# Side-chain substitutions in a minibinder for a pentapeptide repeat protein

The target, a pentapeptide repeat protein from Cyanophyceae: MSETAEDALSNPTITDPAELLQRHAAGEREFMGVDLSGADLQKVNLRGAELSYAELGMADLGGADLRGVDFSYANLNGANLAQADLRGAILMGTNLQSANLSQALLENADYDDSTRFPHDFDPIAAGMKPLATDLPS

The starting design, a 94-residue helical minibinder: DPTEEEREYNKDFLGKQIFMVEMHLKDLKEHPENLPENAPKIFFASFVFNIKRDEKLTDEVREKLYDFIYSPEEYNEESLKKFLEYLKELKEEQ

The site lay mainly in the target's loops, where exposed tyrosines and methionines sat among acidic residues. The binder's first helix faced target Glu30, Met32, Glu50, Tyr53 and Tyr73. Its second helix crossed target Ile90, Met92 and Leu131, and reached the C-terminal tail around Leu135.

All structures and outcomes here were computed, with a predicted score rather than an experiment settling each comparison. Each variant was built on the current lead and judged against it.

## 1. Pro36Ile

Pro36Ile left predicted binding essentially unchanged. In this binder loop, proline touched target Ser114, and isoleucine reached Asp113 as well. Elsewhere, binder Asp27 stopped packing against target Tyr53, and binder Ile42 against target Ser114, perhaps offsetting the gain. The starting design stayed.

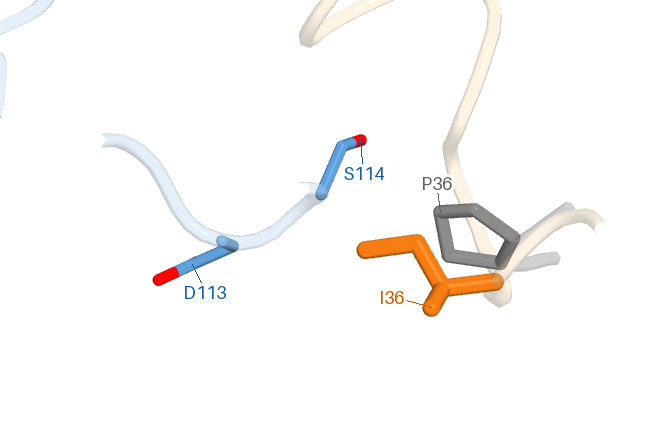
Pro36Ile beside target Asp113 and Ser114, with the old side chain gray, the new one orange and target residues blue. Each close-up shows one of several predicted models, with close polar atoms joined by dashes; only those that persist from model to model count as bonds in the text.

## 2. Pro72Gln

Pro72Gln was predicted to be tolerated, without benefit, and was not kept. Neither side chain made a lasting contact with the target from this binder loop.

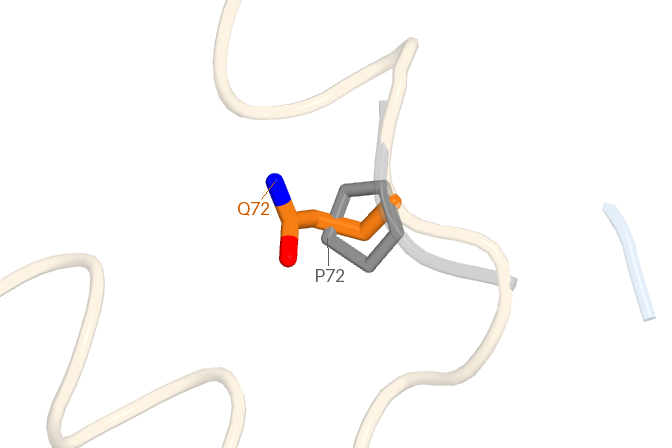
Pro72Gln, with no target residue near enough to draw.

## 3. Ala45Lys and Pro72Gly

Ala45Lys with Pro72Gly was predicted to weaken binding, and both were dropped. In the second helix, alanine had rested on target Thr133, whereas lysine lay against Leu135. Binder Ser46 gained contact with target Tyr73, while binder Pro36 left target Ser114. Position 72 still made no steady contact. A long, charged side chain may have fitted poorly at 45, or glycine may have loosened the loop.

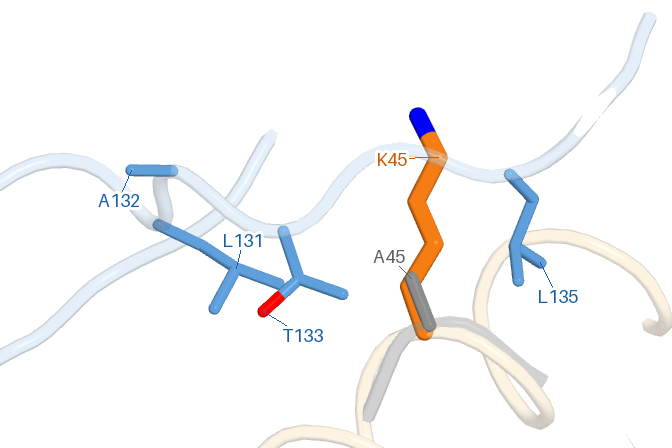
Ala45Lys with target Leu131, Ala132, Thr133 and Leu135.

## 4. Glu63Lys

Glu63Lys was predicted to improve binding and became the current lead. Neither residue at this third-helix position touched the target steadily, so contacts did not explain the gain. A more positive binder might suit this acidic target, but that is conjecture.

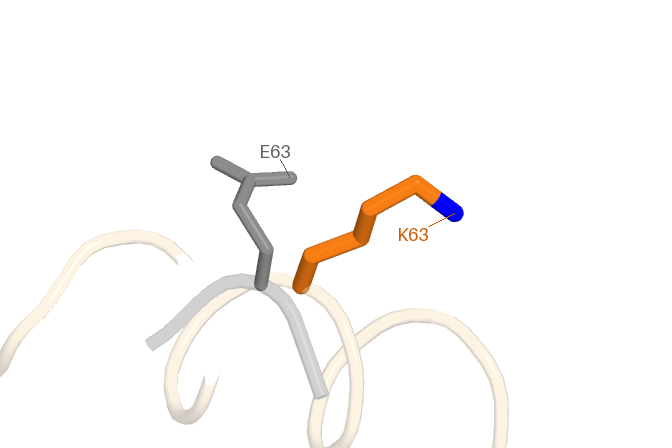
Glu63Lys, with no target residue close enough to show.

## 5. Lys41Arg and Ser46Thr

With Lys41Arg and Ser46Thr together, predicted binding improved, and both were carried forward. In the second helix, Lys41 had hydrogen-bonded to the backbone of target Pro136 and Ser137. Arginine bonded to that of Leu135 and Pro136 instead, still packing against Leu135 and Ser137. Its guanidinium group is well suited to exposed backbone carbonyls.

Binder Ser46 had only grazed the target, whereas threonine hydrogen-bonded to target Tyr73 and packed against Met92. Either substitution could have supplied the gain.

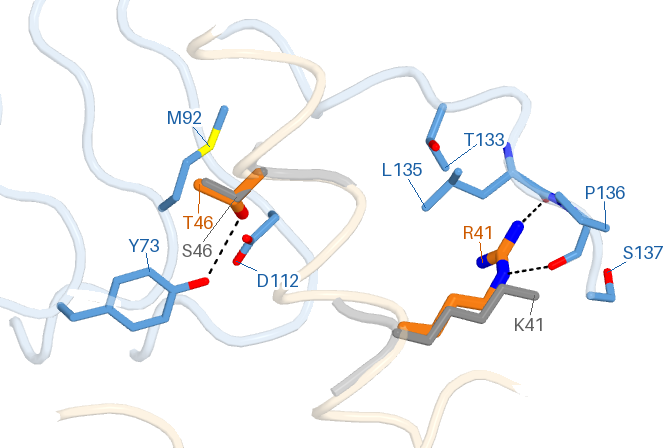
Lys41Arg and Ser46Thr among target Tyr73, Met92, Leu135, Pro136 and Ser137.

## 6. Arg53Phe and Ile69Trp

Arg53Phe with Ile69Trp was predicted to be severely damaging and was rejected. Binder Arg53 had lain against target Ile90, near acidic Asp70, while binder Ile69 only brushed target Leu135. The variant could not be placed reliably, leaving no new contacts to interpret. Lost charge or added bulk could have been responsible.

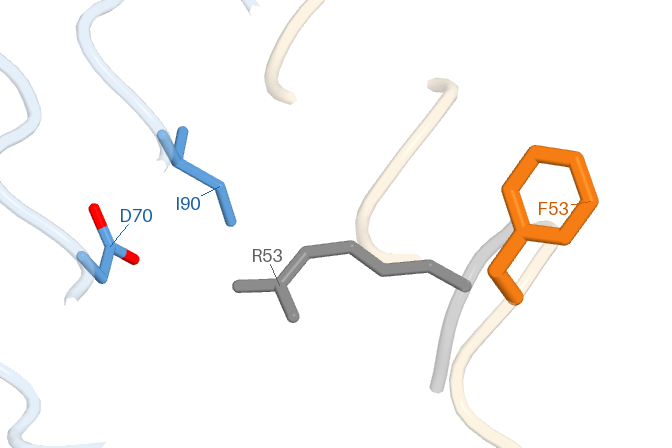
Arg53Phe near target Asp70 and Ile90, with the variant overlaid on the earlier design's pose.

## 7. Arg41Met and Ala45Met

Arg41Met and Ala45Met together were far inferior by the score, so the current lead stood. Met41 touched only target Ser137, and its side chain could not replace arginine's hydrogen bonds to the tail. Met45 spread from target Thr133 onto Leu131 and Leu135. That broader packing did not rescue the pair, and may itself have crowded the tail.

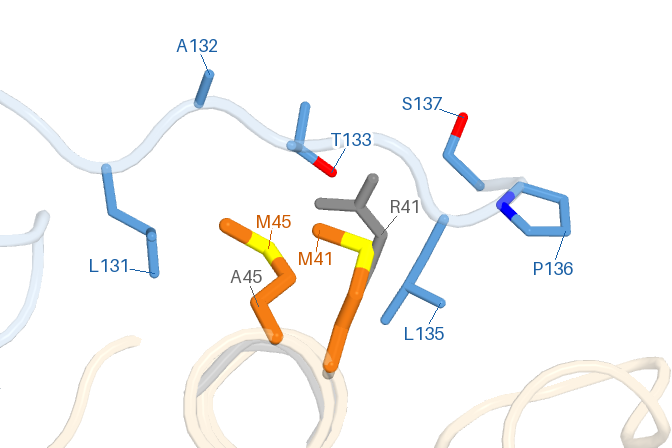
Arg41Met and Ala45Met against target Leu131, Thr133, Leu135, Pro136 and Ser137.

## 8. Lys16Glu and Phe49Arg

Predicted binding fell sharply with Lys16Glu and Phe49Arg, and neither was kept. Binder Lys16 had formed salt bridges with target Glu30 and Glu50, and binder Phe49 had covered target Ile90, Met92, Asp110 and Leu131. No dependable pose emerged. Glutamate would presumably be repelled by the acidic pair, while arginine would bring charge onto a largely nonpolar patch.

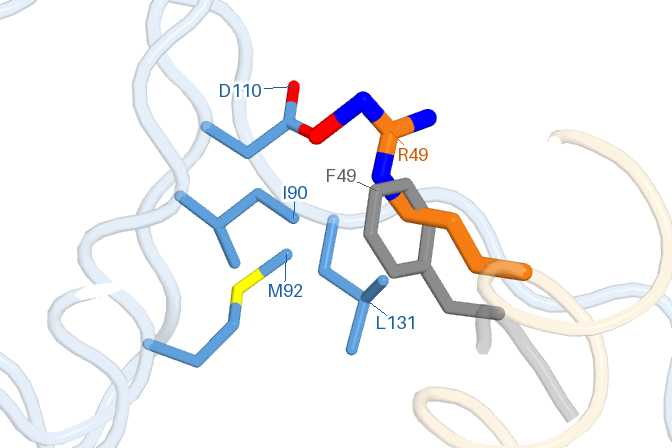
Phe49Arg with target Ile90, Met92, Asp110 and Leu131.

## 9. Tyr75Ile

Tyr75Ile was predicted to impair binding, so tyrosine stayed in this binder loop. Both side chains packed against target Leu135 and Pro136. With the partners unchanged, the cause was unclear, though a flat aromatic ring may cover proline better than a short, branched chain.

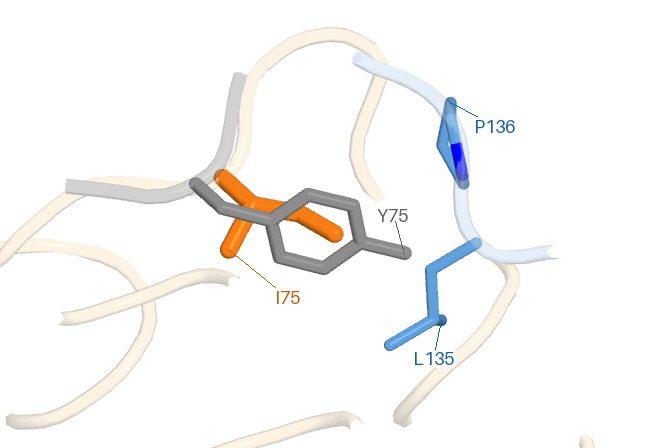
Tyr75Ile beside target Leu135 and Pro136.

## 10. Lys16Met and Phe49Ser

Lys16Met with Phe49Ser was predicted to weaken binding greatly and was discarded. The complex was again too uncertain to read. Methionine could not pair ionically with target Glu30 and Glu50, and serine would leave the patch around target Ile90 and Met92 largely uncovered. As in variant 8, the two binder positions changed together, so their contributions could not be separated.

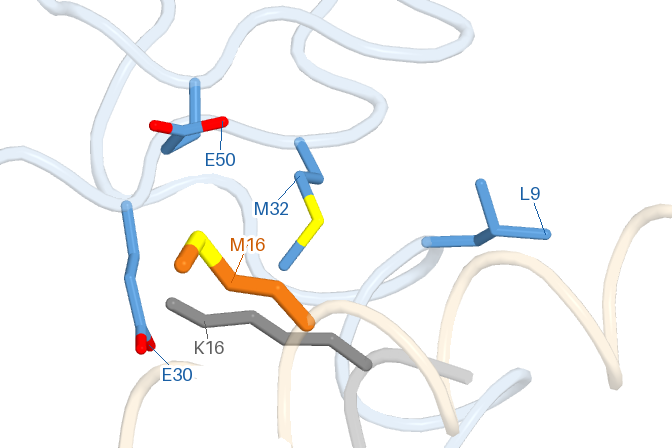
Lys16Met near target Leu9, Glu30, Met32 and Glu50.

## 11. Met23Phe and Arg53Phe

The pairing of Met23Phe and Arg53Phe was markedly inferior by the score and was set aside. Binder Phe23 packed against target Tyr53 as methionine had, but binder Phe53 lost contact with target Ile90. Binder Thr46 gained packing on target Tyr73. Meanwhile, binder Lys16 lost its salt bridge to target Glu50 and its packing on Glu30, and binder Met20 left target Ser52. Arg53Phe was shared with variant 6, making it a suspect, although it was never tested alone.

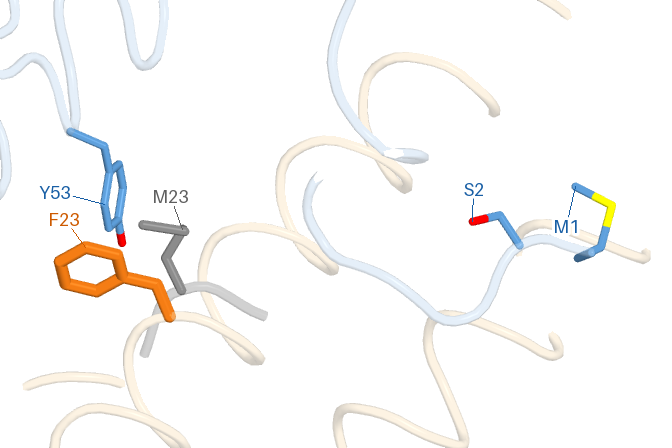
Met23Phe with target Met1, Ser2 and Tyr53.

## 12. Glu22Leu and Met23Glu

Glu22Leu with Met23Glu was predicted to impair binding severely, and the current lead was retained. In the first helix, Glu22 had no steady target partner, while Met23 lay against target Tyr53. The variant had no trustworthy placement. Trading methionine for a carboxylate beside an aromatic ring, on an already acidic target, seemed the likelier problem.

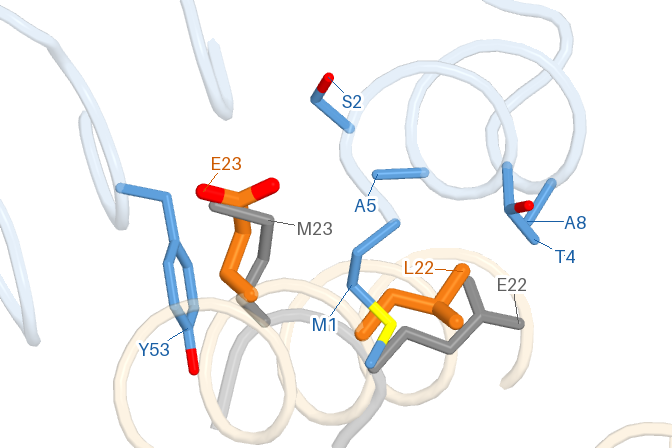
Glu22Leu and Met23Glu near target Tyr53 and N-terminal residues including Met1, Ala5 and Ala8.

## 13. Thr46Ile

Thr46Ile reduced predicted binding and was not adopted. Isoleucine kept the contact with target Met92, but packed against target Tyr73 where threonine had hydrogen-bonded to it. A bulkier β-branched side chain without a hydroxyl may have fitted less well in this setting.

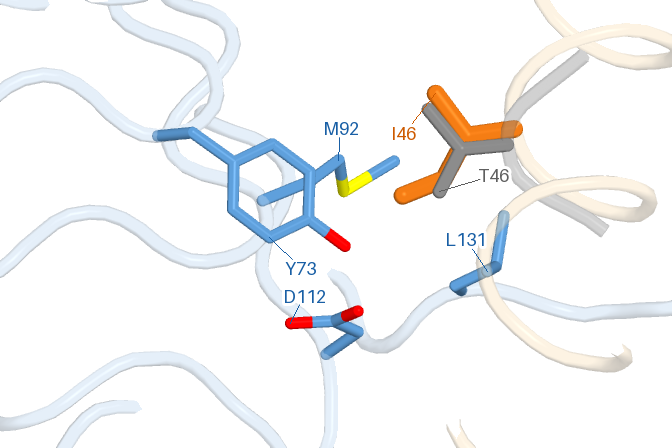
Thr46Ile among target Tyr73, Met92, Asp112 and Leu131.

## 14. Pro36Ile and Ile42Ala

Pro36Ile with Ile42Ala was predicted to be advantageous, and this variant became the current lead. Binder Ile36 again reached target Asp113 and Ser114. In the second helix, Ile42 had packed against Ser114, whereas alanine only skimmed the target. Binder Met20 lost its packing on target Tyr73, and binder Thr46 its hydrogen bond to that residue, so the bond was evidently dispensable here.

Pro36Ile alone had been neutral, albeit in the starting design. Alanine may have made room for it, but the contacts offered no clear explanation.

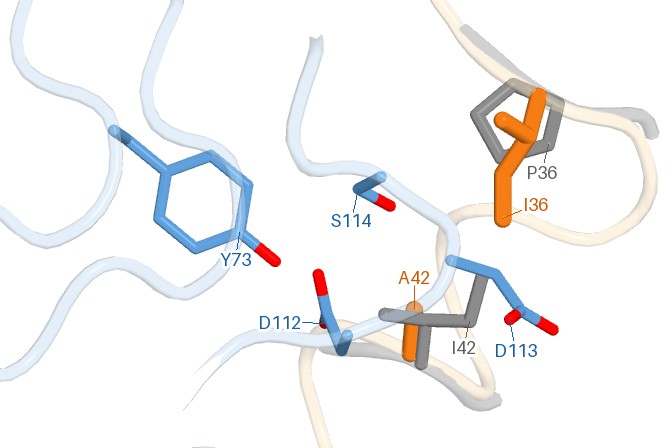
Pro36Ile and Ile42Ala with target Tyr73, Asp112, Asp113 and Ser114.

## 15. Met20Lys and Met23Gln

Met20Lys and Met23Gln together were inferior by the score, and both methionines stayed. Binder Lys20 still touched target Met32 and Tyr53 but lost Ser52, and binder Gln23 remained against Tyr53. Binder Asp27 lost both its hydrogen bond and its packing with that tyrosine. Polar side chains probably enclosed the ring less well.

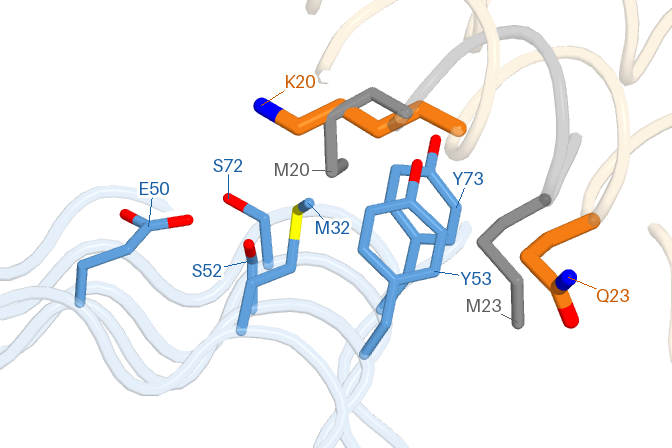
Met20Lys and Met23Gln near target Met32, Ser52, Tyr53 and Tyr73.

## 16. Asn34Gln

Predicted binding was about the same with Asn34Gln, which was not kept. From this binder loop, either amide made only a glancing contact with target Arg116.

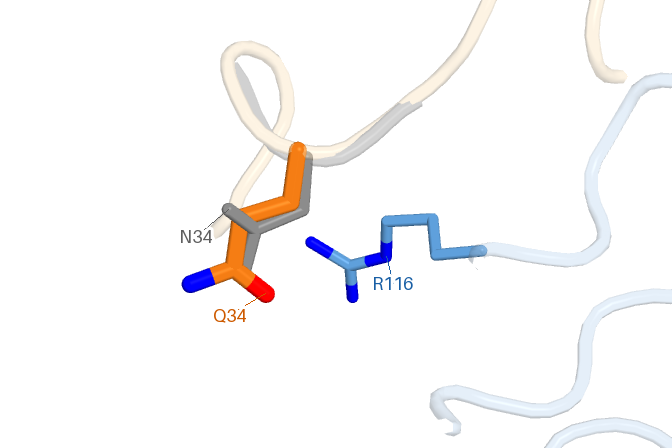
Asn34Gln beside target Arg116.

## 17. Asp12Lys and Thr46Leu

Asp12Lys with Thr46Leu made no appreciable difference to predicted binding, so the current lead remained. Binder Lys12 replaced a like-charge approach to target Glu30 with a salt bridge. Binder Leu46 kept target Met92 and added Ser72 and Tyr73.

Around target Tyr53, binder His24 traded packing for a backbone hydrogen bond and binder Phe43 gained contact, but binder Asp27 let go. Gains and losses may have cancelled.

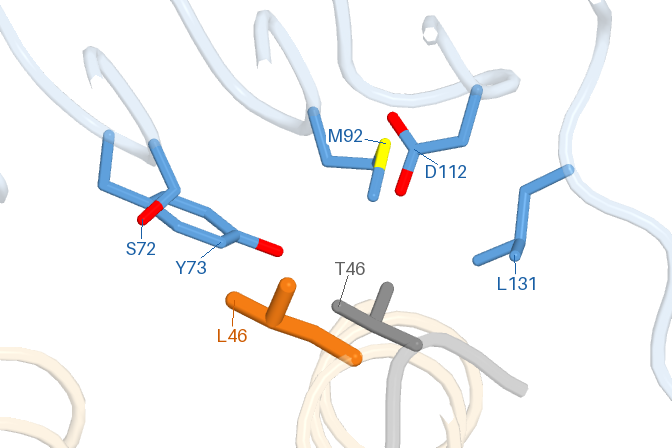
Thr46Leu with target Ser72, Tyr73, Met92, Asp112 and Leu131.

## 18. Phe19Met and Arg41Ile

Phe19Met with Arg41Ile was predicted to be highly damaging and was rejected. Binder Met19 kept phenylalanine's contact with target Met32 and added Ala5. Binder Ile41 still touched target Leu135 and Ser137, but lost Pro136 and the backbone hydrogen bonds. In the first helix, Met20 left target Ser52, His24 left target Tyr73, and Asp27 lost its hydrogen bond to target Tyr53. Together with variant 7, this suggested that position 41 needed a hydrogen-bond donor, although neither variant isolated it.

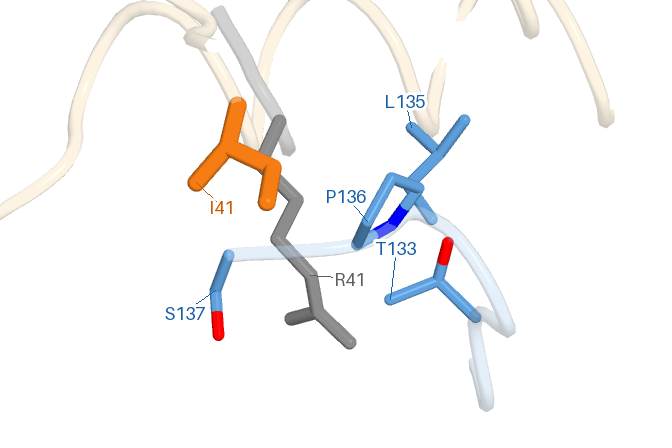
Arg41Ile against target Thr133, Leu135, Pro136 and Ser137.

## The final design

Variant 14 was the best overall, carrying Pro36Ile, Lys41Arg, Ile42Ala, Ser46Thr and Glu63Lys. Its predicted binding was far better than that of the starting design, and its interface was modelled with confidence.

Its sequence: DPTEEEREYNKDFLGKQIFMVEMHLKDLKEHPENLIENAPRAFFATFVFNIKRDEKLTDEVRKKLYDFIYSPEEYNEESLKKFLEYLKELKEEQ

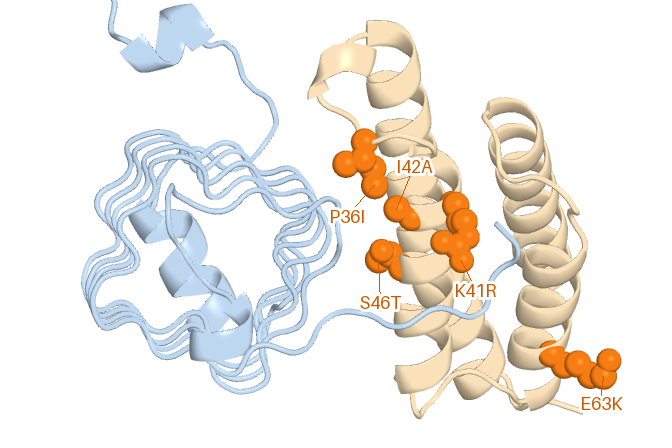
The final complex, with the target pale blue, the binder pale orange and side chains that differ from the start as orange spheres.

## What the predictions favor

Much of the evidence came from paired substitutions, so individual preferences remain inferences. On the binder's first helix, the predictions favored lysine at 16 facing target Glu30 and Glu50. They also favored methionines at 20 and 23 around target Tyr53, with binder His24 and Asp27 hydrogen-bonding to it.

On the second helix, they favored phenylalanine at 49 over target Ile90, Met92 and Leu131, with arginine at 53 alongside. Arginine at 41 held the backbone of the target's tail, and an aromatic residue at binder position 75 covered target Leu135 and Pro136. Small residues suited binder positions 45 and 42, the latter alongside Ile36. Threonine served at 46, where isoleucine was inferior and leucine was tolerated alongside Lys12. Lysine at 63 helped without any steady contact.

The predictions argued against removing positive charge at binder positions 16, 41 or 53, making 20, 23 or 49 polar, and enlarging 45. Extra packing alone did not reliably improve predicted binding.